# Side-chain replacements in a nanobody against RnfG

The target was the electron transport complex protein RnfG from Bacteroidales, possibly a single domain of it.

Target sequence: MPEKKEITICLGSSCFARGNKKTLQVIQKFIQDHNLEQHVFFHGGHCFGHCEKAPILRINKRIYEQVDSLNVIDILSDEFEGYY

Starting nanobody, numbered sequentially along the chain: QVQLVESGGGLVQSGDSLRLSCTASGRLSDFLDMGWYRQAPGKRRELVADIGIFGNTRYADSVKGRFTISRDNTKDTVYLQMNSLKPEDTAVYYCNAVSLETLEEYWGKGTQVTVSS

The predicted pose of the binder on its target:
Amino acid sequence: MPEKKEITICLGSSCFARGNKKTLQVIQKFIQDHNLEQHVFFHGGHCFGHCEKAPILRINKRIYEQVDSLNVIDILSDEFEGYY
Amino acid sequence: QVQLVESGGGLVQSGDSLRLSCTASGRLSDFLDMGWYRQAPGKRRELVADIGIFGNTRYADSVKGRFTISRDNTKDTVYLQMNSLKPEDTAVYYCNAVSLETLEEYWGKGTQVTVSS
Repeated sequence: MPEKKEITICLGSSCFARGNKKTLQVIQKFIQDHNLEQHVFFHGGHCFGHCEKAPILRINKRIYEQVDSLNVIDILSDEFEGYY
Repeated sequence: QVQLVESGGGLVQSGDSLRLSCTASGRLSDFLDMGWYRQAPGKRRELVADIGIFGNTRYADSVKGRFTISRDNTKDTVYLQMNSLKPEDTAVYYCNAVSLETLEEYWGKGTQVTVSS
């Protein structure tokens, strides 16, 4: 069984203010389209440091900065390689 | 506007069970995650358990094996089944949810759980 992944979105108006709706939808759709639901804990968490590099996405211990609806697709494709 | 309403708290003896309920004013699919936190007098609020949009769960080490979080999407309700309660579990228990659309946190008013020895 592939390892479960924890995907954390940093909460807070300045970190993930209005621009992150589309990114969240892309993440959700990616997980659903590839039937990855049983391998993912997708949740909000508090800041991992300065929000100057927001939007921040953490997958397990890996931190991704300046995440948007386009680059998140590449991040997810890499992270879930071999899962589907 | 999201409203979270908790119920099920009370005074019980050590070793007893309780089931807390948290009913949301909207659909559970409108939340990225939902969970339970607790705060004992003089202590910081701490995570007890949460459940993500895809059904995976997470528990504090102090409650693993004794507490179970679950949800019922037909009733838009999240449950915390608390077994083998200990005096250390005495706290106000708060329901928490994160909106999928806005990433804002919402909190219930809390329900008191008191476990006597």

All structures, and all judgments of whether binding rose, fell or held steady, were computed rather than measured.

## D33S/I53T

Compared with the starting nanobody, which served as the first reference, D33S/I53T was a poorer predicted binder. In the reference, D33 in CDR1 rested against the target's H43, while I53 in CDR2 only grazed the target's Q28 and F42. Serine shortened the first side chain and threonine made the second more polar, either of which could have reduced packing. The variant could not be placed reliably on the target, so its contacts offered no explanation.

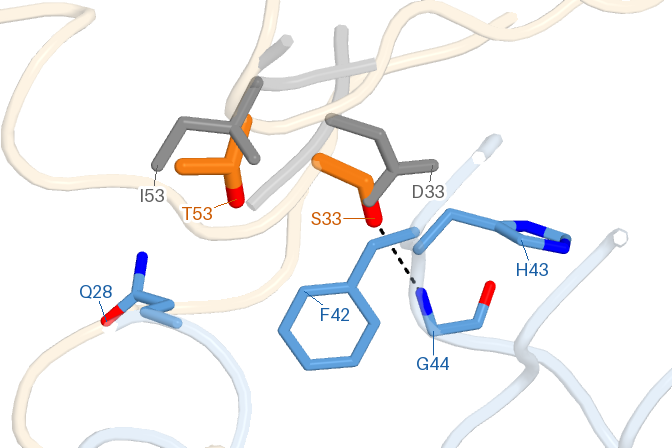
D33S/I53T near the target's Q28, F42 and H43, with old side chains in gray, new ones in orange and target residues in blue. Only one of the repeated predictions is pictured each time, with dashes for its possible hydrogen bonds; only those that persist from model to model count as bonds in the text.

## F54L/V98L/L103I

This variant was predicted to bind much more weakly. F54 in CDR2 had lain against the target's Q28, I31, Q32, E37, V40 and F42. In CDR3, V98 had touched the target's L11, and L103 had met I9, L11, F16 and L24. All three replacements stayed hydrophobic, yet no dependable binding pose emerged, suggesting that shape mattered at one or more of these sites.

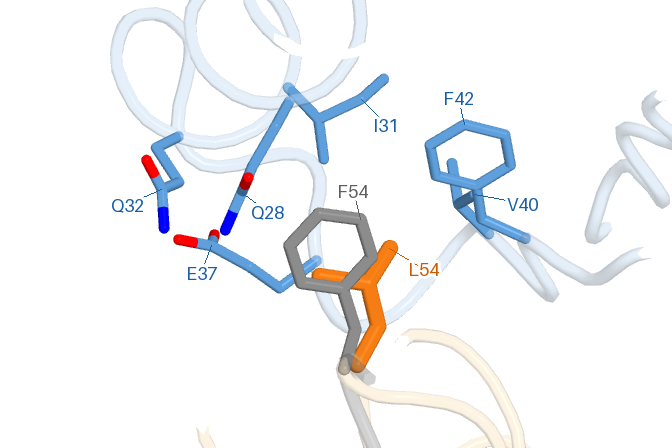
F54L, with the variant laid onto the reference pose, among the target's Q28, I31, V40 and F42.

## N56D/L103P

N56D/L103P brought a large predicted loss. N56 in CDR2 had hydrogen-bonded to the target's K4 and to the backbone of E37 and V40, and had packed against K4, V40 and F41. Aspartate lacks asparagine's side-chain hydrogen-bond donor and would bring negative charge near E37. Proline at 103 would shorten a hydrophobic side chain and constrain CDR3. With the pose unresolved, either replacement could have been responsible.

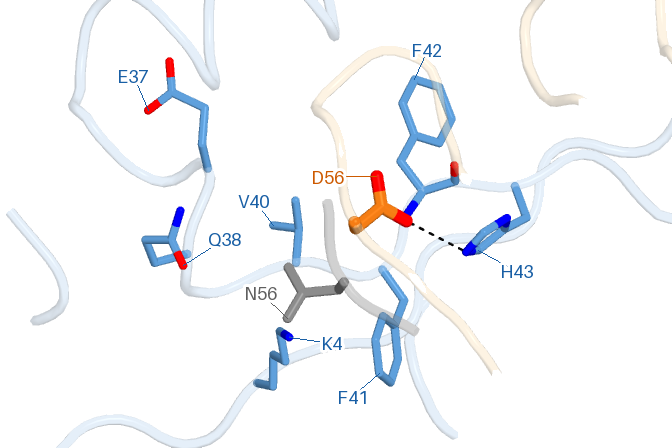
N56D beside the target's K4, E37, V40 and F41.

## L32D/I51Y/R58P

Together these replacements were predicted to be very damaging. L32 in CDR1 had leaned on the target's F42 and H43, where a charged aspartate would be a poor substitute for a nonpolar side chain. In CDR2, I51 had only brushed the target's F41, while R58 had packed against F41 and formed a salt bridge with E6. Tyrosine's bulk or proline's backbone constraint could also have distorted the nanobody. No reliable complex was obtained to distinguish these possibilities.

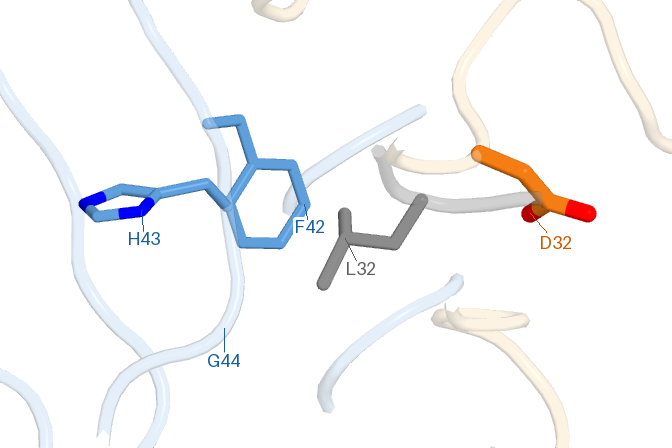
L32D, with the variant superimposed on the reference pose, near the target's F42, H43 and G44.

## G52A/F54M

G52A/F54M was a far poorer predicted binder. G52 in CDR2 had made glancing contact with the target's F41 and F42, and even an added methyl group might have crowded them. Methionine at 54 exchanged a flat, rigid ring for a flexible chain. Both explanations were tentative, since the variant had no well-defined position on the target.

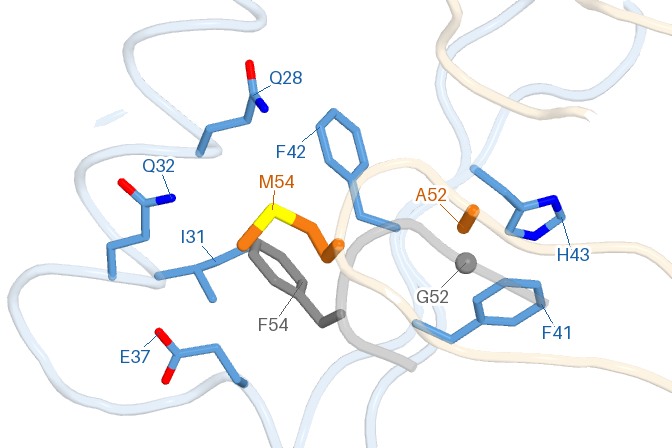
G52A/F54M near the target's I31, E37, F41 and F42.

## D33M/D50M/E101R

A large loss was predicted for this combination. The nanobody's D33 and D50, the latter in CDR2, had touched the target's H43 and F41 respectively. E101 in CDR3 had formed a salt bridge with the target's K21. The methionines removed two compact polar groups, and arginine would set a positive charge opposite the lysine. The variant yielded no trustworthy pose, and the effects could not be separated.

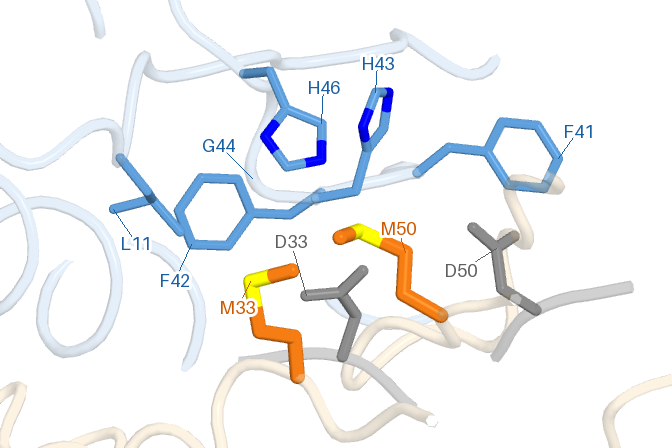
D33M/D50M beside the target's F41, H43 and G44.

## L103F

On its own, L103F was predicted to be very harmful. The nanobody's leucine had fitted against the hydrophobic patch of target residues I9, L11, F16 and L24. Phenylalanine suited that patch in polarity, so its larger, rigid ring was the likelier problem, although no dependable pose was available to show a clash.

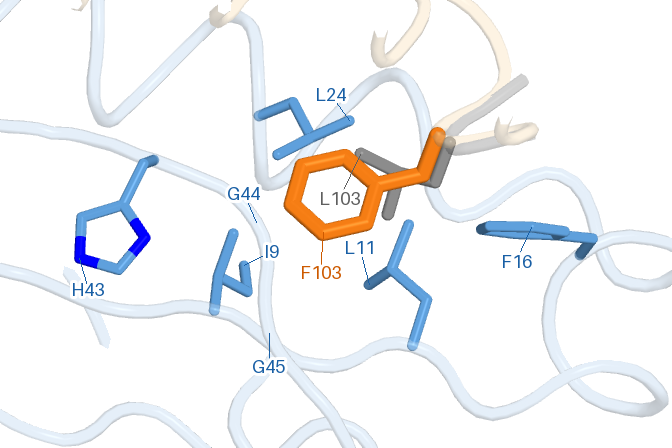
L103F among the target's I9, L11, F16 and L24.

## E105Y

E105Y was predicted to bind more weakly. Glutamate at this CDR3 position had packed against the target's L11, and tyrosine kept that contact while reaching H46. However, the nanobody's L103 lost the target's I9 and instead touched N20 and K21. Trading a hydrophobic partner for polar ones may have cost more than the new ring supplied.

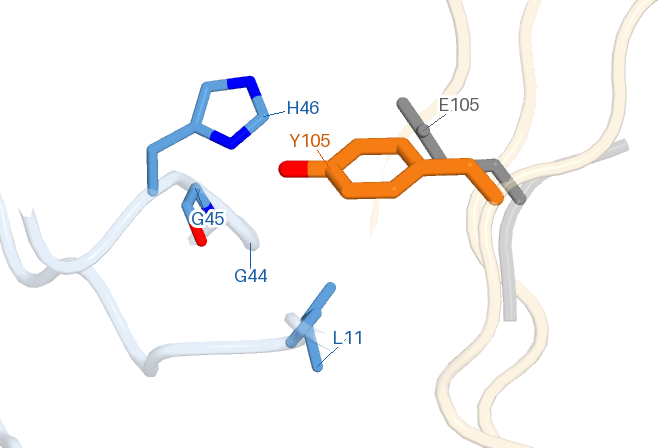
E105Y next to the target's L11 and H46.

## V98P

The prediction for V98P was a loss. The nanobody's valine had made a small hydrophobic contact with the target's L11. Proline is similar in size but restricts the backbone and lacks its amide hydrogen, which may have disturbed the base of CDR3. The variant's placement was too uncertain to confirm this.

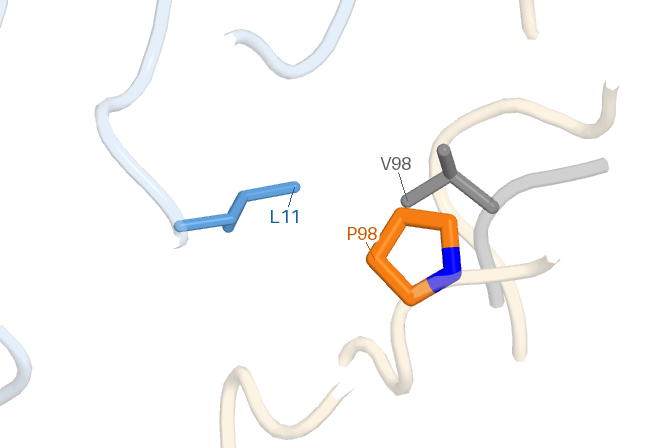
V98P beside the target's L11.

## F54L/L103I

This pair was predicted to be strongly damaging, again without a reliable pose. It repeated F54L/V98L/L103I with the nanobody's V98 intact, so V98L was not needed for a large loss. Leucine at 54 offered less surface to the target's I31, V40 and F42, while isoleucine at 103 moved a branch closer to the backbone. Either could have spoiled the fit.

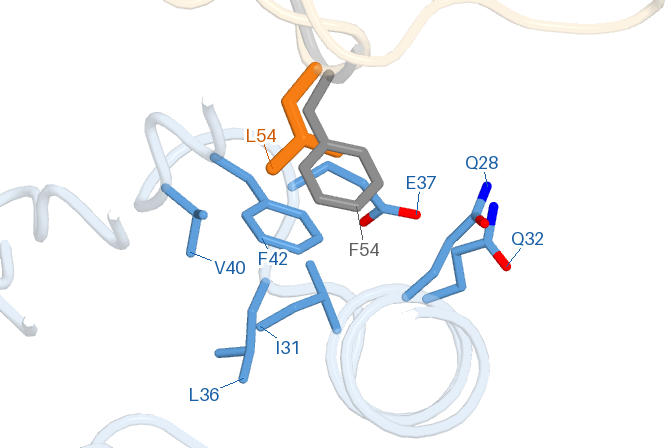
F54L, with the variant overlaid on the reference pose, near the target's I31, L36, V40 and F42.

## L32Q/N56P

L32Q/N56P was predicted to bind far more weakly. Glutamine put a polar amide where the nanobody's L32 had met the target's F42 and H43. Proline could not reproduce N56's hydrogen bonds to the target's K4, E37 and V40, and might also have forced the CDR2 turn out of shape. No convincing complex formed in the prediction, leaving the cause open.

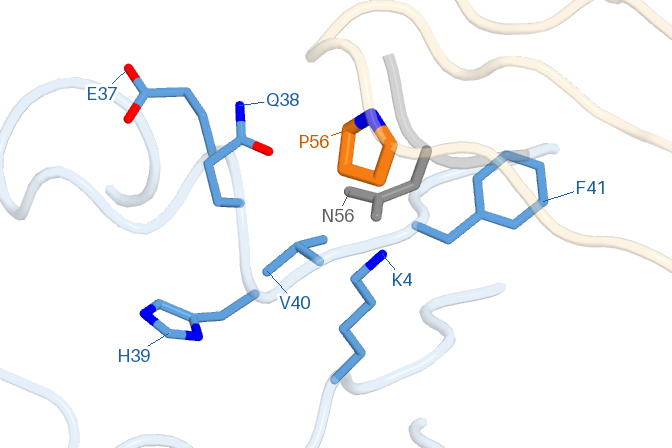
N56P near the target's K4, E37, V40 and F41.

## F54V

F54V alone produced a large predicted loss, with no dependable pose. Valine was probably too short to span the target surface that the nanobody's phenylalanine had covered, from Q28 and I31 on a helix to V40 and F42 on a strand. Together with the leucine and methionine variants, this suggested that position 54 needed a broad aromatic ring.

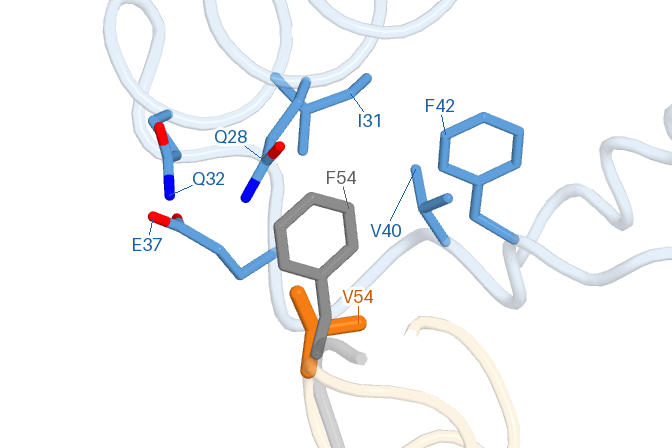
F54V, with the variant placed on the reference pose, facing the target's Q28, I31, V40 and F42.

## F54Y/N56G

F54Y/N56G was predicted to be advantageous and became the reference. Tyrosine preserved the ring's contacts with the target's I31, E37, V40 and F42, though not Q28 or Q32. Glycine gave up N56's hydrogen bonds and only skimmed the target's K4 and F41. Elsewhere, the nanobody's L100 gained contact with the target's Q28, and D50 lost its packing on F41.

The contacts did not readily explain the gain. Glycine may have eased the CDR2 turn while tyrosine retained the aromatic fit, but neither was tested alone.

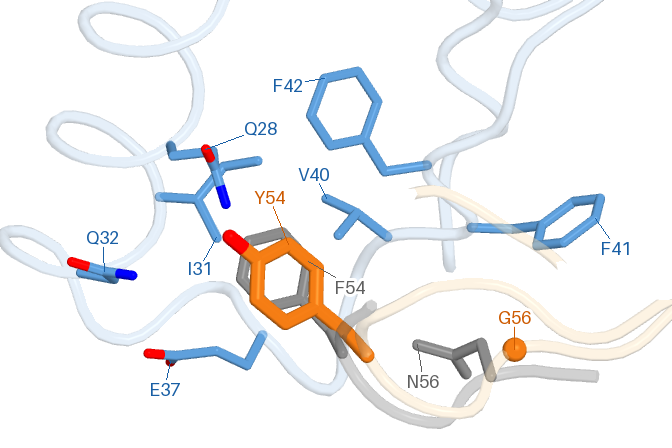
F54Y/N56G near the target's I31, E37, V40, F41 and F42.

## R58G

Added to F54Y/N56G, R58G gave a predicted gain and was carried into the new reference. By this stage the nanobody's R58 packed against the target's F41 but no longer showed the salt bridge with E6. Glycine kept only a faint contact with F41, while the nanobody's D50 acquired a hydrogen bond to the target's H43. Removing the long arginine may have allowed this polar pair to settle together.

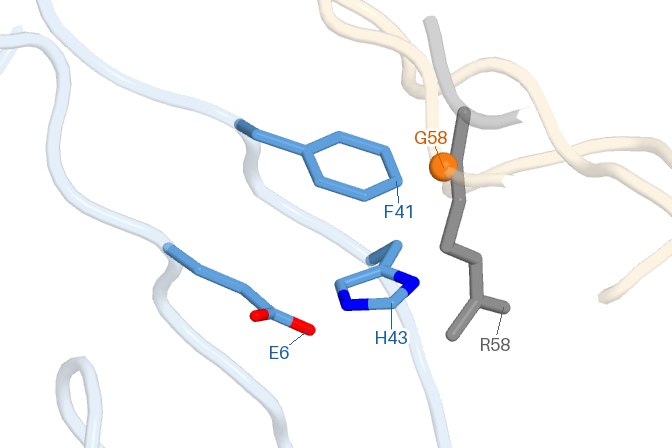
R58G near the target's E6, F41 and H43.

## V98M

V98M was a poorer predicted binder than the updated reference. Methionine still touched the target's L11, but the nanobody's L103 lost F16 and its E105 lost L11. Contacts appeared instead with the target's K21, through packing by L103 and a backbone hydrogen bond involving E101. The longer side chain seemed to have nudged CDR3 away from the hydrophobic patch.

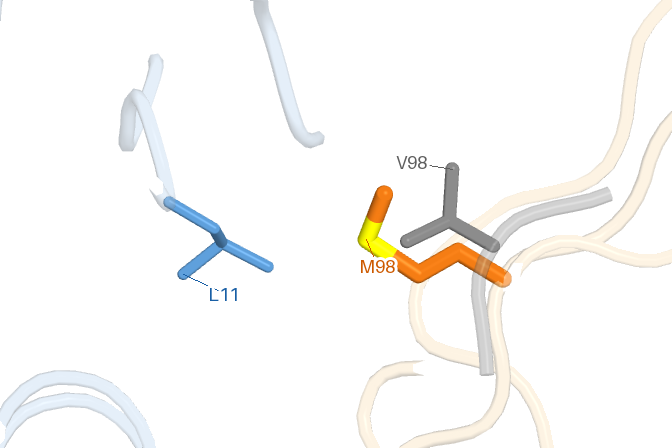
V98M against the target's L11.

## D33Q/D50S

This pair was predicted to be very harmful. In the reference, the nanobody's D33 packed against the target's H43 and hydrogen-bonded to the backbone of G44. Glutamine kept both interactions and added packing on G44. Serine at 50, however, lost the hydrogen bond to H43 and nearly all the contact that D50 had by then regained with F41. This pointed toward D50S, although a cost from the longer glutamine could not be excluded.

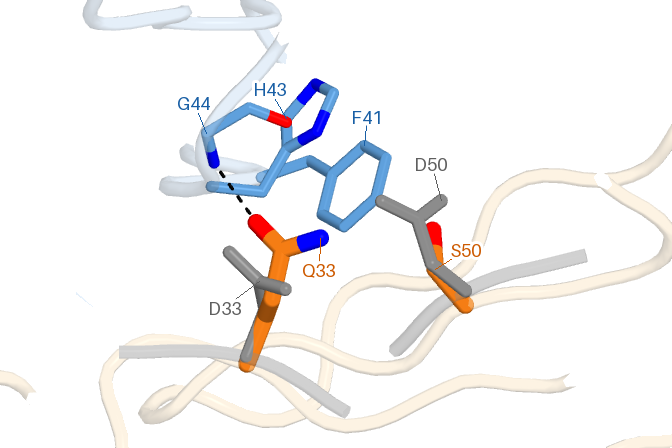
D33Q/D50S beside the target's F41, H43 and G44.

## F31Y/D33N/I53F

F31Y/D33N/I53F was predicted to bind more tightly and became the reference. Position 31 in CDR1 had no steady target contact before or after. Asparagine at 33 retained aspartate's packing on the target's H43 and its hydrogen bond to the G44 backbone. Whereas I53 had only grazed the target's Q28 and F42, F53 formed a backbone-to-backbone hydrogen bond with F42. The nanobody's L32 also reached the target's I9, while L103 lost L11.

Because the new bond involved the main chain, the ring may have helped indirectly by positioning CDR2. No single replacement could be credited.

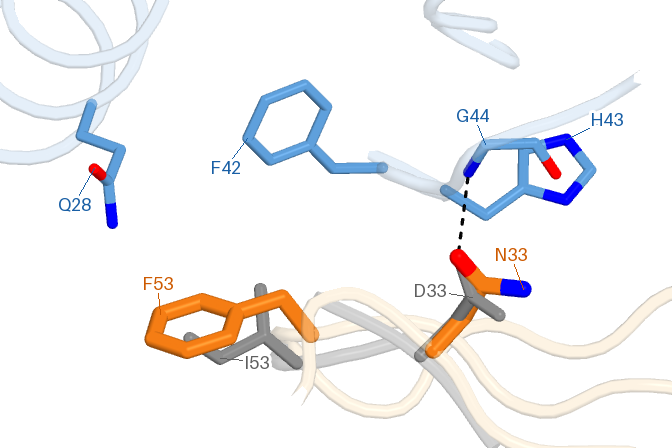
D33N/I53F near the target's Q28, F42, H43 and G44.

## The resulting nanobody

The best design overall carried F31Y/D33N/I53F/F54Y/N56G/R58G. It was a far better predicted binder than the starting nanobody, and its interface was modelled with confidence.

Final sequence: QVQLVESGGGLVQSGDSLRLSCTASGRLSDYLNMGWYRQAPGKRRELVADIGFYGGTGYADSVKGRFTISRDNTKDTVYLQMNSLKPEDTAVYYCNAVSLETLEEYWGKGTQVTVSS

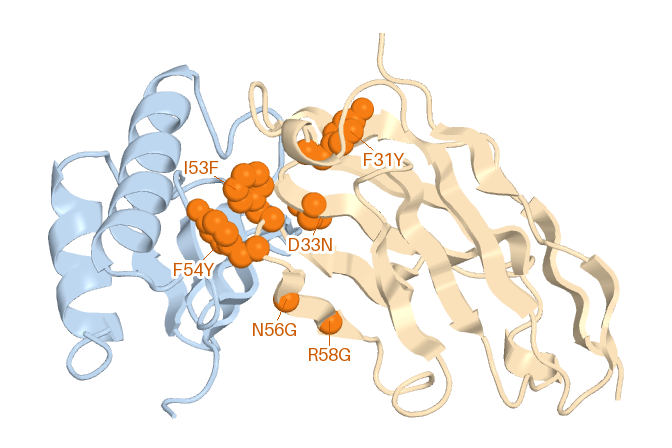
The whole final complex, with the target in pale blue, the nanobody in pale orange and side chains differing from the start as orange spheres.

## What RnfG wants from a binder

The predictions favored close engagement of the target's V40 to G44 segment. At nanobody position 54 they favored an aromatic ring, phenylalanine or tyrosine, against the target's I31, V40 and F42. Nearby, the best design used leucine at 32 against I9, F42 and H43, and the backbone of F53 to bond with F42. Compact polar side chains completed this surface, with asparagine at 33 bonding to the G44 backbone and aspartate at 50 to H43. Glycine was favored at 58 and, alongside Y54, at 56, so the starting side chains' polar contacts there appeared dispensable.

In CDR3, the predictions favored keeping valine at 98 against the target's L11, leucine at 103 against F16, and glutamate at 105, which finally touched L11 and hydrogen-bonded to H46.

The clearest replacements to avoid, each predicted to be harmful alone, were valine at 54, proline or methionine at 98, phenylalanine at 103 and tyrosine at 105. Polar residues at 32, loss of the aspartate at 50 and prolines at 56, 58 or 103 were disfavored too, but were tested only in combinations.